# Reshaping an antibody interface on a RelE/ParE family toxin

A glutamate one place from the end of the target chain lay among several antibody side chains, at the edge of a mostly helical site that mixed leucines with arginines. The target was a RelE/ParE family toxin of a type II toxin-antitoxin system from Gemmatimonadota, and the binder was an antibody Fv. All structures and binding outcomes here were computed, and none was measured.

Target sequence: MRGKRIELEFIYTPLFERSIKGLLDDEAMRLVERLLLEAPETGNVVAGTGGVRKIRVGLPGRGKRGGGRVIYFYVAVRSRIYFLLGYAKNRAVDLTPLEKRVLRTLASQLQREE

Starting Fv: VH: EVQLVESGGGLVQPGKSLKLSCEASGFKFSGYKMHWVRQAPGRGLESVAYISLSSSKTKYADAVKGRFTVSRDNAKNLLFLQMNILKSEDTAMYYCARGFFPLDYWGQGTMVTVSS VL: DIQMTQSPSSLPASLGDRVTINCQASQDVEGLLNWYQQKPGKAPKLLIYYVEVLEDGVPSRFSGSGSGRDSSFTISSLESEDIGSYYCQQSREFLGTFGPGTKLEIK

Here is the predicted structure of the unmutated complex.
Amino acid sequence: MRGKRIELEFIYTPLFERSIKGLLDDEAMRLVERLLLEAPETGNVVAGTGGVRKIRVGLPGRGKRGGGRVIYFYVAVRSRIYFLLGYAKNRAVDLTPLEKRVLRTLASQLQREE
Amino acid sequence: EVQLVESGGGLVQPGKSLKLSCEASGFKFSGYKMHWVRQAPGRGLESVAYISLSSSKTKYADAVKGRFTVSRDNAKNLLFLQMNILKSEDTAMYYCARGFFPLDYWGQGTMVTVSS
Amino acid sequence: DIQMTQSPSSLPASLGDRVTINCQASQDVEGLLNWYQQKPGKAPKLLIYYVEVLEDGVPSRFSGSGSGRDSSFTISSLESEDIGSYYCQQSREFLGTFGPGTKLEIK
């Protein structure tokens, strides 16, 4: 199989934009976009969400230990990535059952909207 | 600054048509699902129409299905509602709202009155 | 099609009161339940989305909870600026549906 960089459309959802205020700036997101352009499936699938993925991102001026998390959904048929949620690494609780349920439903809707 | 501005409301007779417009500015219009929501005088909120990012999917309330058509022009940041065969029950304030599931910004509305 | 109900339809309350509004759906809303405030003569404003998440700029005296078909909205200490109508809305479907509203009034 020949290696190929695919063209991707990045959709910043309102949920994502609210969740990253004061956490991830434009520079951080450019780095995330660059990584996903090279390998859109690089993030691990979050169990129970129907294919939503998590990727780690470094915060400006900090190493990976001070970084954030970006939750996204990749629709391969449309070459599209939806950014759904972002949060800081130091969050005491990972994704809650409610958050996973919401993400699962959002992913299903995004898949069916195609 | 986010803005949604509805226009095209007015007084019309039953059976006639009216086209509402909503002009968006201050955000990436093509990144938002768009909605029309109406409110009859003294009444609650009622969803009317939904349109996806690229117009590939539309949905309508049963009360308007077959009579109303939602469309959008992402290049011009415009949302439309074509309302045909208007009835007195369609009298309401019509709001344009943006959302990705929650409706996080609403226009001020445009009033439609259907009366003989 | 998911139908929504709210109770009470009208709620007179005193400043400083704890106020609770209930919302019930005909089907599980899977956490996609939102709350809006509408002041007289104004467009609705999003307060809470996904059951419990406060919209940016919304005071912490507002809160939401619920699961399955049942959700509630609470104001911990009523202020005069909180007067208006409150609507729940499910957004599990592409065309979300609203509850009938609750009119909150000062006694």
């Amino acid at each position: 199989m020949r290696g190929k960089r695919i063209e991707l459309e990045f959709i910043y959802t309102p949920l994502f934009e609210r969740s990253i205020k004061g956490l991830l700036d434009d520079e951080a997101m450019r780095l995330v976009e660059r990584l996903l352009l090279e390998a859109p499936e690089t993030g691990n699938v979050v169990a129970g969400t129907g294919g939503v993925r998590k990727i780690r991102v470094g915060l400006p001026g900090r190493g990976k230990r001070g970084g954030g998390r970006v939750i996204y959904f990749y629709v391969a048929v449309r070459s599209r990535i939806y950014f759904l949620l972002g949060y800081a690494k130091n969050r005491a609780v990972d994704l809650t059952p409610l958050e996973k349920r919401v993400l699962r439903t959002l992913a299903s809707q995004l898949q069916r909207e195609e | 600054e986010v803005q949604l501005v509805e226009s095209g409301g007015g007084l019309v007779q039953p059976g006639k048509s009216l086209k509402l417009s909503c002009e968006a500015s201050g955000f990436k219009f093509s990144g938002y699902k768009m909605h029309w929501v109406r409110q009859a005088p003294g009444r609650g909120l009622e969803s009317v129409a939904y349109i996806s990012l690229s117009s590939s999917k539309t949905k309508y309330a049963d009360a308007v299905k077959g009579r109303f058509t939602v469309s959008r022009d992402n290049a011009k940041n415009l949302l439309f509602l074509q309302m045909n065969i208007l009835k007195s029950e369609d009298t309401a304030m019509y709001y344009c709202a943006r959302g990705f599931f929650p409706l996080d910004y609403w226009g001020q509305g445009t009033m439609v009155t259907v009366s003989s | 099609d998911i139908q929504m109900t709210q109770s009470p339809s009208s709620l007179p309350a005193s400043l400083g009161d704890r106020v609770t509004i209930n919302c019930q759906a005909s089907q599980d809303v899977e956490g996609l339940l939102n709350w809006y405030q509408q002041k007289p003569g104004k467009a609705p404003k999003l307060l809470i989305y996904y059951v419990e998440v406060l919209e940016d700029g919304v005071p912490s005296r507002f809160s939401g909870s619920g699961s399955g078909r049942d959700s509630s909205f609470t104001i911990s200490s009523l202020e005069s600026e909180d007067i208006g109508s409150y609507y729940c809305q499910q957004s599990r479907e592409f065309l979300g549906t609203f509850g009938p509203g609750t009119k909150l009034e000062i006694k």

Residues marked HC or LC belong to the antibody's heavy or light chain, numbered sequentially along each, and all others belong to the target. Each mutant was built on the best design so far, the current lead, and compared with it.

## 1. HC position 33

HC lysine 33 to tryptophan replaced a CDR-H1 residue that formed a salt bridge with the target's Glu113. The mutant was predicted to bind far less avidly than the current lead, the starting Fv.

The indole lay against Leu110 and hydrogen-bonded to Glu113, but HC Ser56 and LC Ser91 lost their hydrogen bonds to the target. Besides removing a charge pair, the bulky ring probably displaced its neighbours.

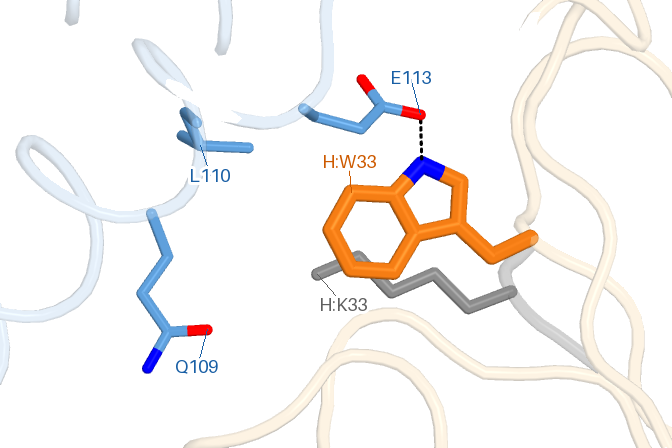
HC lysine 33 to tryptophan beside Gln109, Leu110 and Glu113, with the old side chain gray, the new one orange and target residues blue. These views use one predicted model apiece and draw its polar contacts as dashes; the text goes by what most predictions agree on, which may be fewer bonds.

## 2. LC positions 31 and 92

LC glycine 31 to glutamate came with LC arginine 92 to glycine. The glycine had grazed Leu98 and Val102, and the arginine's backbone had hydrogen-bonded to Gln109. The prediction was a large regression from the current lead.

No reliable binding geometry emerged. A charge beside hydrophobic residues or a more flexible CDR-L3 could have been responsible.

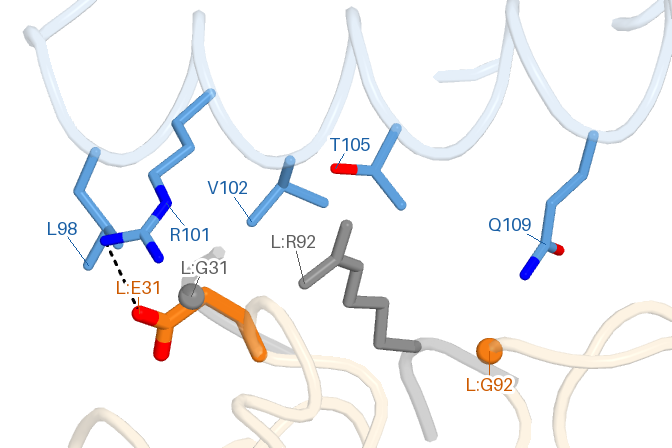
LC glycine 31 to glutamate and arginine 92 to glycine, with Leu98, Val102 and Gln109.

## 3. HC position 50 and LC positions 32 and 52

This mutant combined HC tyrosine 50 to histidine, LC leucine 32 to asparagine and LC glutamate 52 to isoleucine. The tyrosine had hydrogen-bonded to Glu113, the leucine had rested against Val102 and Thr105, and the glutamate against Leu98. The modelled interaction suffered severely.

The complex could not be placed with confidence. Shortening the tyrosine and making the leucine polar were both plausible causes.

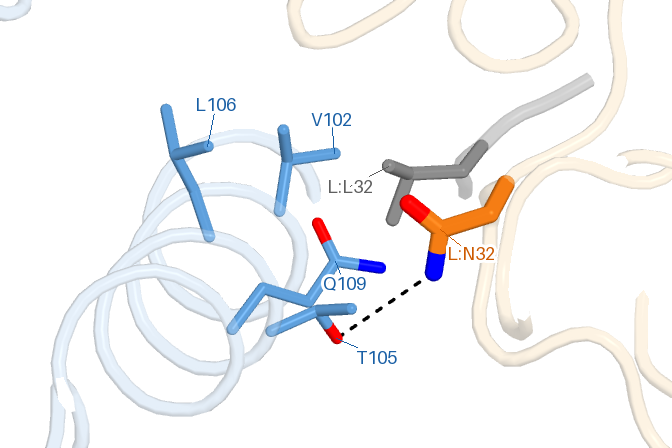
LC leucine 32 to asparagine near Val102, Thr105 and Leu106.

## 4. HC position 101 and LC positions 55 and 94

HC phenylalanine 101 to glycine removed a ring that touched Leu106, and LC glutamate 55 to alanine removed a salt bridge with Arg18. LC phenylalanine 94 to methionine altered a residue spanning Gln109, Arg112 and Glu113. With these in place, the target was predicted to be engaged less well than by the current lead.

The glycine and alanine made no lasting contact, and the methionine reached only Glu113. The combined loss of packing and charge pairing probably mattered.

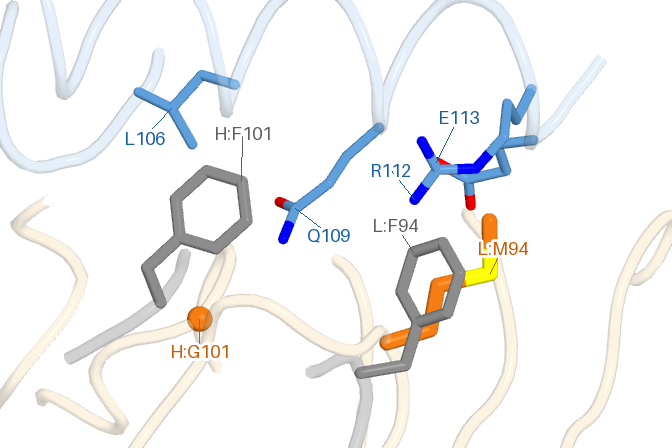
LC phenylalanine 94 to methionine and HC phenylalanine 101 to glycine, with Leu106, Gln109, Arg112 and Glu113.

## 5. HC position 57 and LC position 94

HC lysine 57 to arginine changed a CDR-H2 residue lying against Glu113, while LC phenylalanine 94 to threonine removed the ring beside Gln109, Arg112 and Glu113. Expected affinity was lower.

The arginine hydrogen-bonded to the Arg112 backbone and the threonine to Glu113. These bonds may have been poor compensation for a broad aromatic surface, although either replacement could have carried the cost.

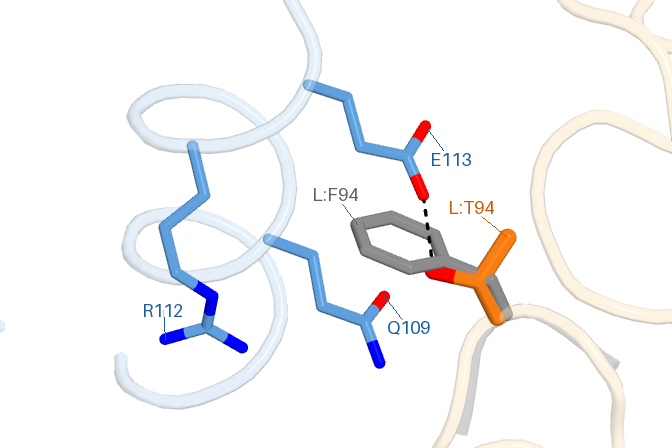
LC phenylalanine 94 to threonine near Gln109, Arg112 and Glu113.

## 6. HC position 100 and LC positions 93 and 94

HC phenylalanine 100 to asparagine was joined by LC glutamate 93 to asparagine and LC phenylalanine 94 to arginine. The HC ring had covered Thr13, Pro14 and Leu110, the glutamate had brushed Gln109, and the LC ring had spanned Gln109, Arg112 and Glu113. The mutant was predicted to bind far less avidly than the current lead.

Its placement on the target was uncertain. Exchanging both aromatic rings for polar groups probably removed too much hydrophobic surface.

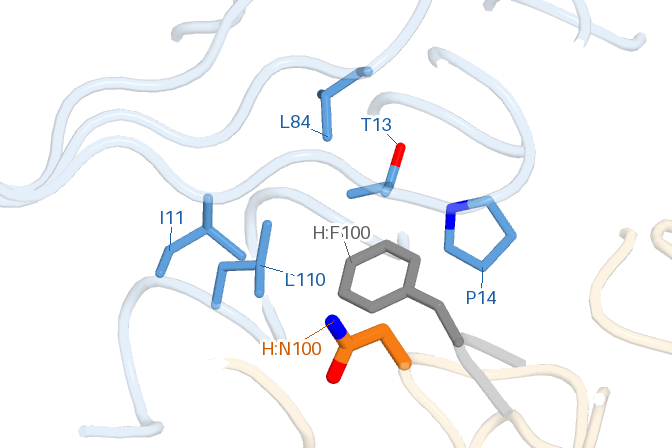
HC phenylalanine 100 to asparagine near Thr13, Pro14 and Leu110.

## 7. HC position 57

HC lysine 57 to arginine was tried alone, at the residue lying against Glu113. The computed result was a regression from the current lead.

The arginine again bonded to the Arg112 backbone, but this time it left Glu113. The broader guanidinium group may have fitted less well, and it could account for the fifth mutant's decline without blaming the threonine.

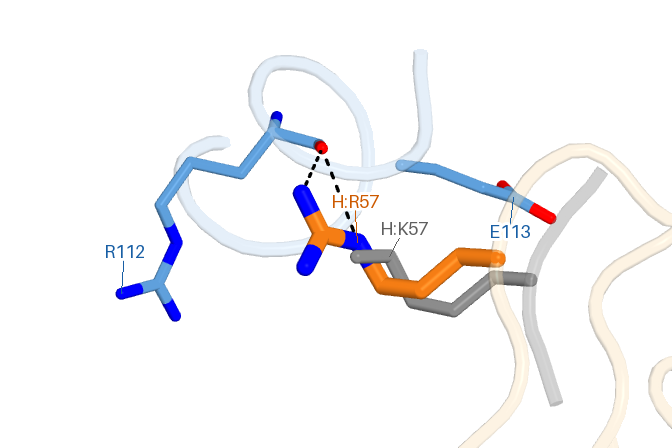
HC lysine 57 to arginine beside Arg112 and Glu113.

## 8. HC position 100 and LC positions 51 and 91

HC phenylalanine 100 to glutamate accompanied LC valine 51 to leucine and LC serine 91 to leucine. The ring had covered Thr13, Pro14 and Leu110, the valine had skimmed Leu98, and the serine's backbone had bonded to Gln109. The predicted interaction suffered.

LC Leu51 settled against Leu98, and LC Leu91 kept the backbone bond. The glutamate only grazed Leu110, however, and HC Asp104 lost its salt bridge with Arg18. A carboxylate probably suited this largely nonpolar patch poorly.

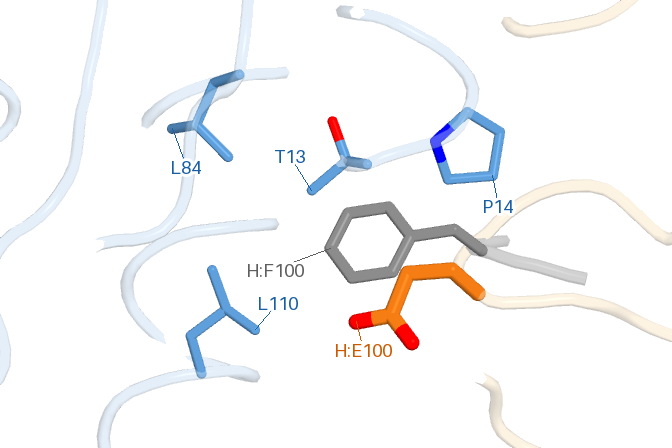
HC phenylalanine 100 to glutamate near Thr13, Pro14 and Leu110.

## 9. HC positions 31 and 56

HC glycine 31 to histidine was paired with HC serine 56 to arginine. The glycine had scarcely reached Ile11, and the serine had hydrogen-bonded to the Glu113 backbone. With both in place, the target was predicted to be engaged better, and this mutant became the current lead.

The histidine hydrogen-bonded to Glu9 and leaned on Ile11, while the arginine lay against Arg78 despite their like charges. Extending the interface onto the target's strand probably helped, though neither replacement was tested alone.

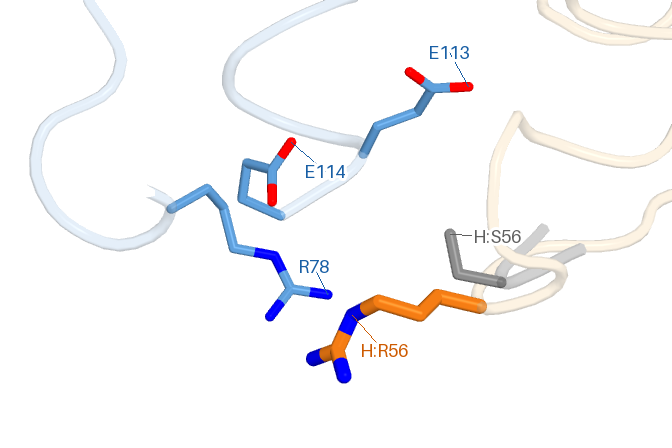
HC serine 56 to arginine with Arg78, Glu113 and Glu114.

## 10. HC position 54

HC serine 54 to glutamate lengthened a CDR-H2 residue that had only brushed Arg78. Predicted affinity was higher, and the replacement joined the current lead.

The carboxylate formed a salt bridge with Arg80 on a target strand. That pairing apparently outweighed any repulsion from nearby Glu9.

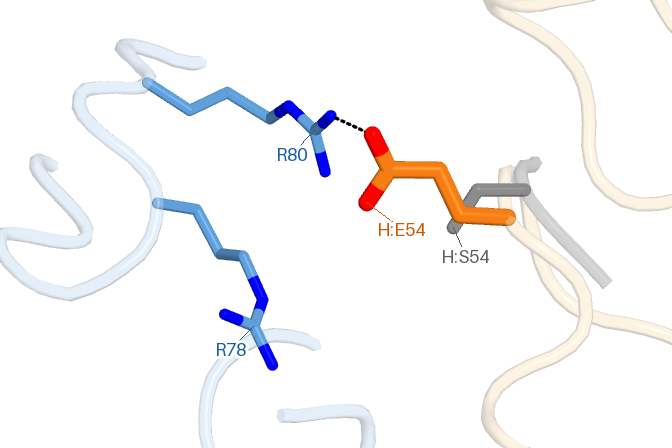
HC serine 54 to glutamate near Arg78 and Arg80.

## 11. LC positions 28 and 31

LC aspartate 28 to asparagine neutralized a salt-bridge partner of Arg101, and LC glycine 31 to serine added a side chain near Leu98 and Val102. The mutant was expected to bind less avidly than the current lead.

The serine hydrogen-bonded to Arg101, but the asparagine made no stable contact and LC Glu30 also lost its bridge to that arginine. A neutral hydroxyl was probably a weak substitute for the acidic partners.

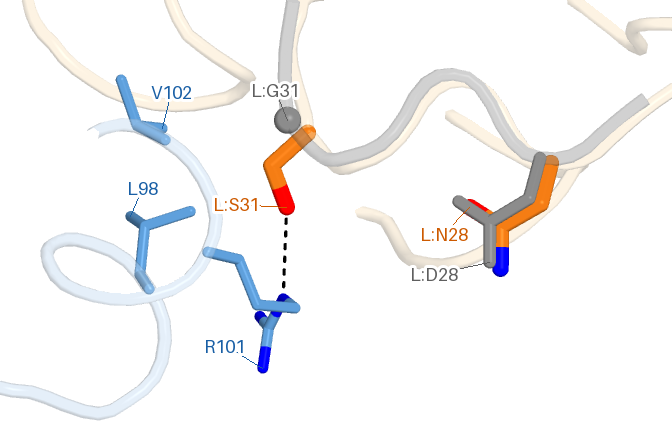
LC glycine 31 to serine and aspartate 28 to asparagine, with Leu98, Arg101 and Val102.

## 12. HC positions 33 and 102

HC lysine 33 to phenylalanine removed the salt bridge with Glu113, while HC proline 102 to histidine changed a CDR-H3 residue with no regular target contact. The prediction was a large regression from the current lead.

The phenylalanine lay against Glu113 and the histidine against Pro14. Meanwhile HC Phe100 left Leu110 and LC Ser91 lost its bond to Gln109, suggesting that the added bulk shifted neighbouring loops.

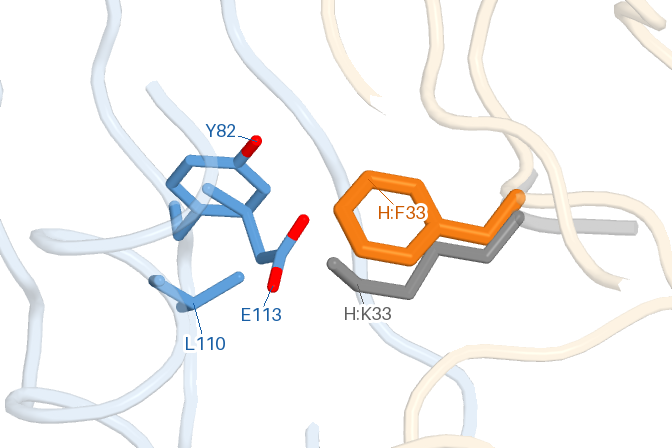
HC lysine 33 to phenylalanine near Tyr82, Leu110 and Glu113.

## 13. HC positions 33 and 54

HC lysine 33 to tryptophan and HC glutamate 54 to serine replaced the salt-bridge partners of Glu113 and Arg80, respectively. The modelled interaction suffered greatly.

The tryptophan again contacted Leu110 and Glu113, HC Tyr50 lost its hydrogen bond to Glu113, and the serine held nothing steadily. Both probably contributed, since each residue had been the less favored option when compared singly.

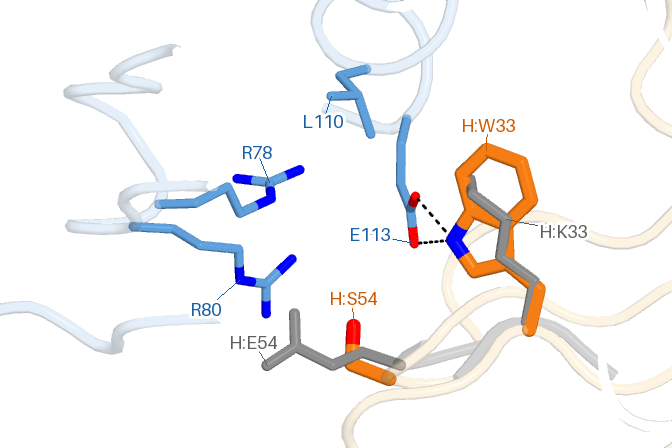
HC lysine 33 to tryptophan and glutamate 54 to serine, with Arg78, Arg80, Leu110 and Glu113.

## 14. LC position 53

LC valine 53 to isoleucine enlarged a CDR-L2 residue in faint contact with Leu15. The target was predicted to be engaged about as well as by the current lead, which was retained.

The isoleucine touched Leu15 just as lightly, so its extra carbon probably buried little surface.

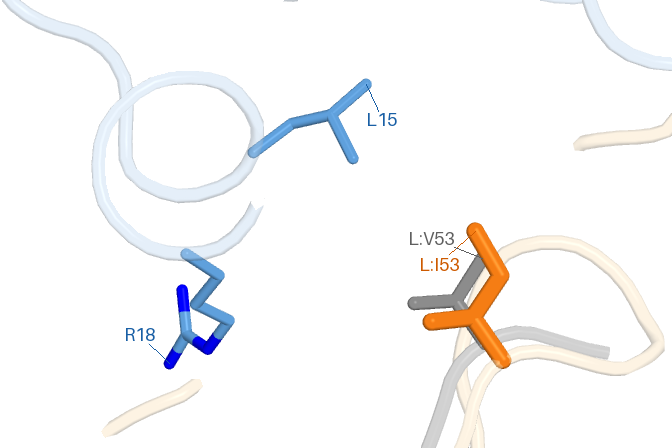
LC valine 53 to isoleucine near Leu15 and Arg18.

## 15. HC positions 33, 55 and 101

HC lysine 33 to phenylalanine came with HC serine 55 to glycine and HC phenylalanine 101 to glycine. The lysine had paired with Glu113, the serine had no consistent contact, and the ring had lain against Leu106, Gln109 and Leu110. Computed affinity was higher, and the mutant became the current lead.

HC Phe33 and HC Tyr50 both pressed against Glu113, and HC Lys57 bonded to the Arg112 backbone. Neither glycine held the target. HC Phe33 and HC Gly101 had each appeared in a poorer mutant, so context mattered. Removing one ring may have made room for the other, but a contribution from HC Gly55 could not be excluded.

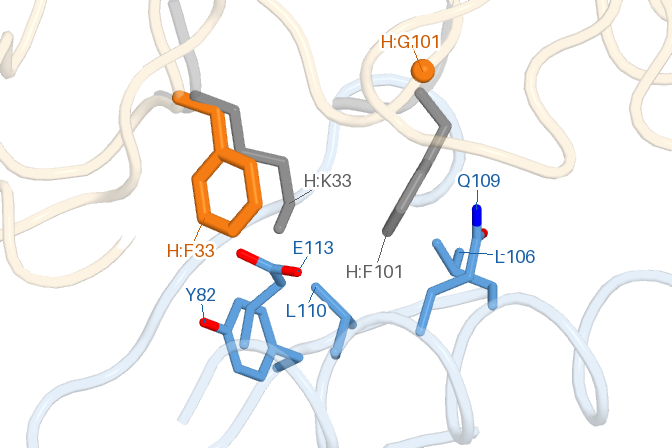
HC lysine 33 to phenylalanine and phenylalanine 101 to glycine, with Leu106, Gln109, Leu110 and Glu113.

## 16. HC position 50

HC tyrosine 50 to lysine replaced a residue that both hydrogen-bonded to Glu113 and rested against it. The mutant was predicted to bind far less avidly than the current lead.

The lysine formed no salt bridge and merely brushed Gln109, while HC Phe33 slipped from Glu113 to Leu110. The tyrosine's rigid ring and well-placed hydroxyl apparently offered something an opposite charge could not.

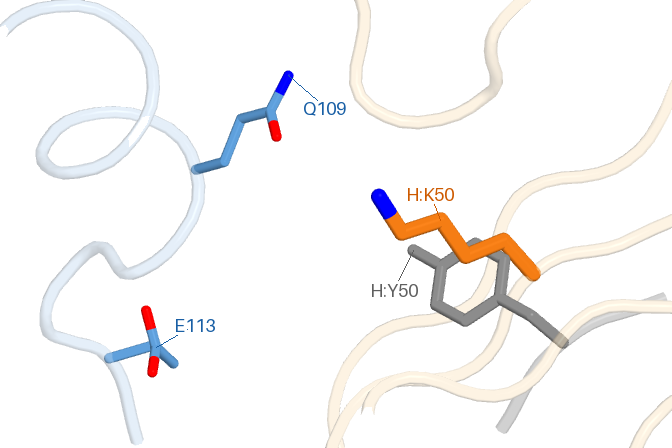
HC tyrosine 50 to lysine near Gln109 and Glu113.

## 17. LC positions 30 and 56

LC glutamate 30 to aspartate shortened a residue that bridged Arg101 and Arg104 and touched Thr105. LC aspartate 56 to arginine reversed the charge of a salt-bridge partner of Lys21. The prediction showed essentially no change, and the current lead stayed.

The new aspartate kept Arg101 and Thr105 but lost Arg104, and the arginine lay against Lys21 despite the like charge. The lost bridges may have been exposed to solvent and worth little.

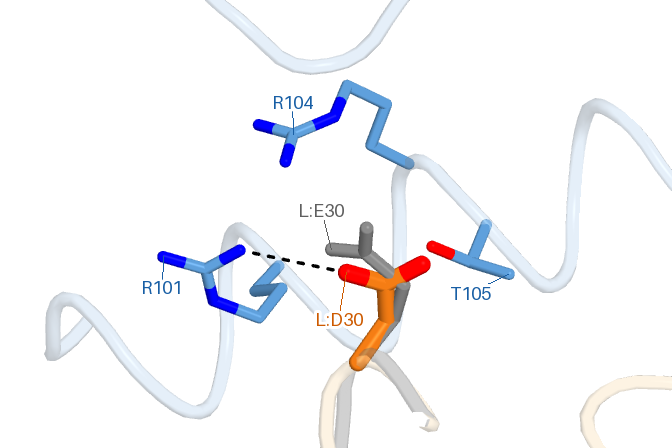
LC glutamate 30 to aspartate with Arg101, Arg104 and Thr105.

## 18. HC position 102 and LC positions 53 and 94

This mutant combined HC proline 102 to histidine, LC valine 53 to isoleucine and LC phenylalanine 94 to methionine. The proline had no lasting contact, the valine now rested on Leu15, and the ring spanned Leu106, Gln109, Leu110 and Glu113. The modelled interaction was roughly unaffected, and the replacements were not kept.

The histidine grazed Pro14, the isoleucine moved to Arg18, and the methionine held only Gln109. New contacts from HC Phe33 to Leu110 and LC Leu32 to Val102 may have offset the losses.

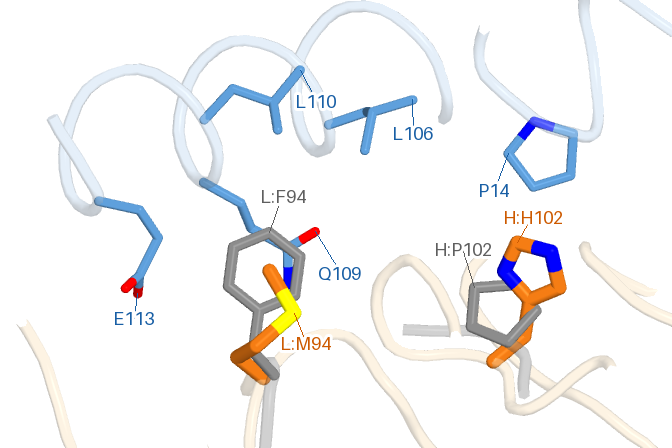
LC phenylalanine 94 to methionine and HC proline 102 to histidine, with Pro14, Leu106, Gln109, Leu110 and Glu113.

## What the predictions favored at this site

The fifteenth mutant was the best overall, with a confidently modelled interface and predicted binding far better than the starting Fv's. It carried HC His31, Phe33, Glu54, Gly55, Arg56 and Gly101, with the LC unchanged.

Final Fv: VH: EVQLVESGGGLVQPGKSLKLSCEASGFKFSHYFMHWVRQAPGRGLESVAYISLEGRKTKYADAVKGRFTVSRDNAKNLLFLQMNILKSEDTAMYYCARGFGPLDYWGQGTMVTVSS VL: DIQMTQSPSSLPASLGDRVTINCQASQDVEGLLNWYQQKPGKAPKLLIYYVEVLEDGVPSRFSGSGSGRDSSFTISSLESEDIGSYYCQQSREFLGTFGPGTKLEIK

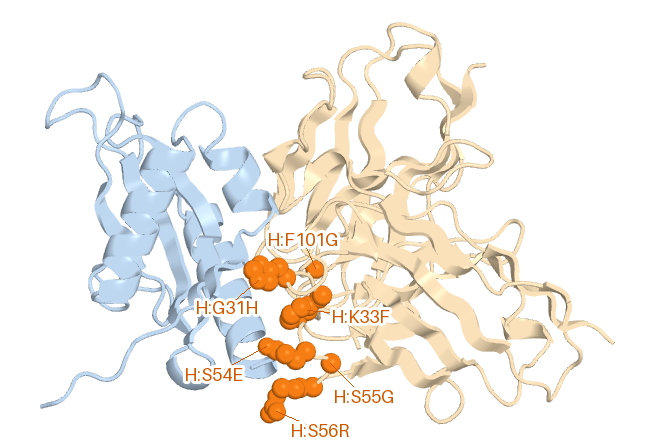
The final complex, with the target pale blue, the binder pale orange and side chains that differ from the start as orange spheres.

Around Glu113, the predictions favored tyrosine over lysine at HC 50 and lysine over arginine at HC 57. Tryptophan at HC 33 was something to avoid, and phenylalanine there was favored only alongside glycines at HC 55 and 101.

On the target's strands, the clearest preference was glutamate at HC 54, facing Arg80. Histidine at HC 31, reaching Glu9 and Ile11, was favored together with arginine at HC 56.

The remaining preferences rested on combined replacements and were less certain. They pointed to an aromatic ring at HC 100 over Thr13 and Pro14, a hydrophobic residue at LC 94 near Gln109, leucine at LC 32 beside Thr105, and CDR-L1 acids facing Arg101. Mutants that made those hydrophobic positions polar, or neutralized LC Asp28, were all predicted to bind less well.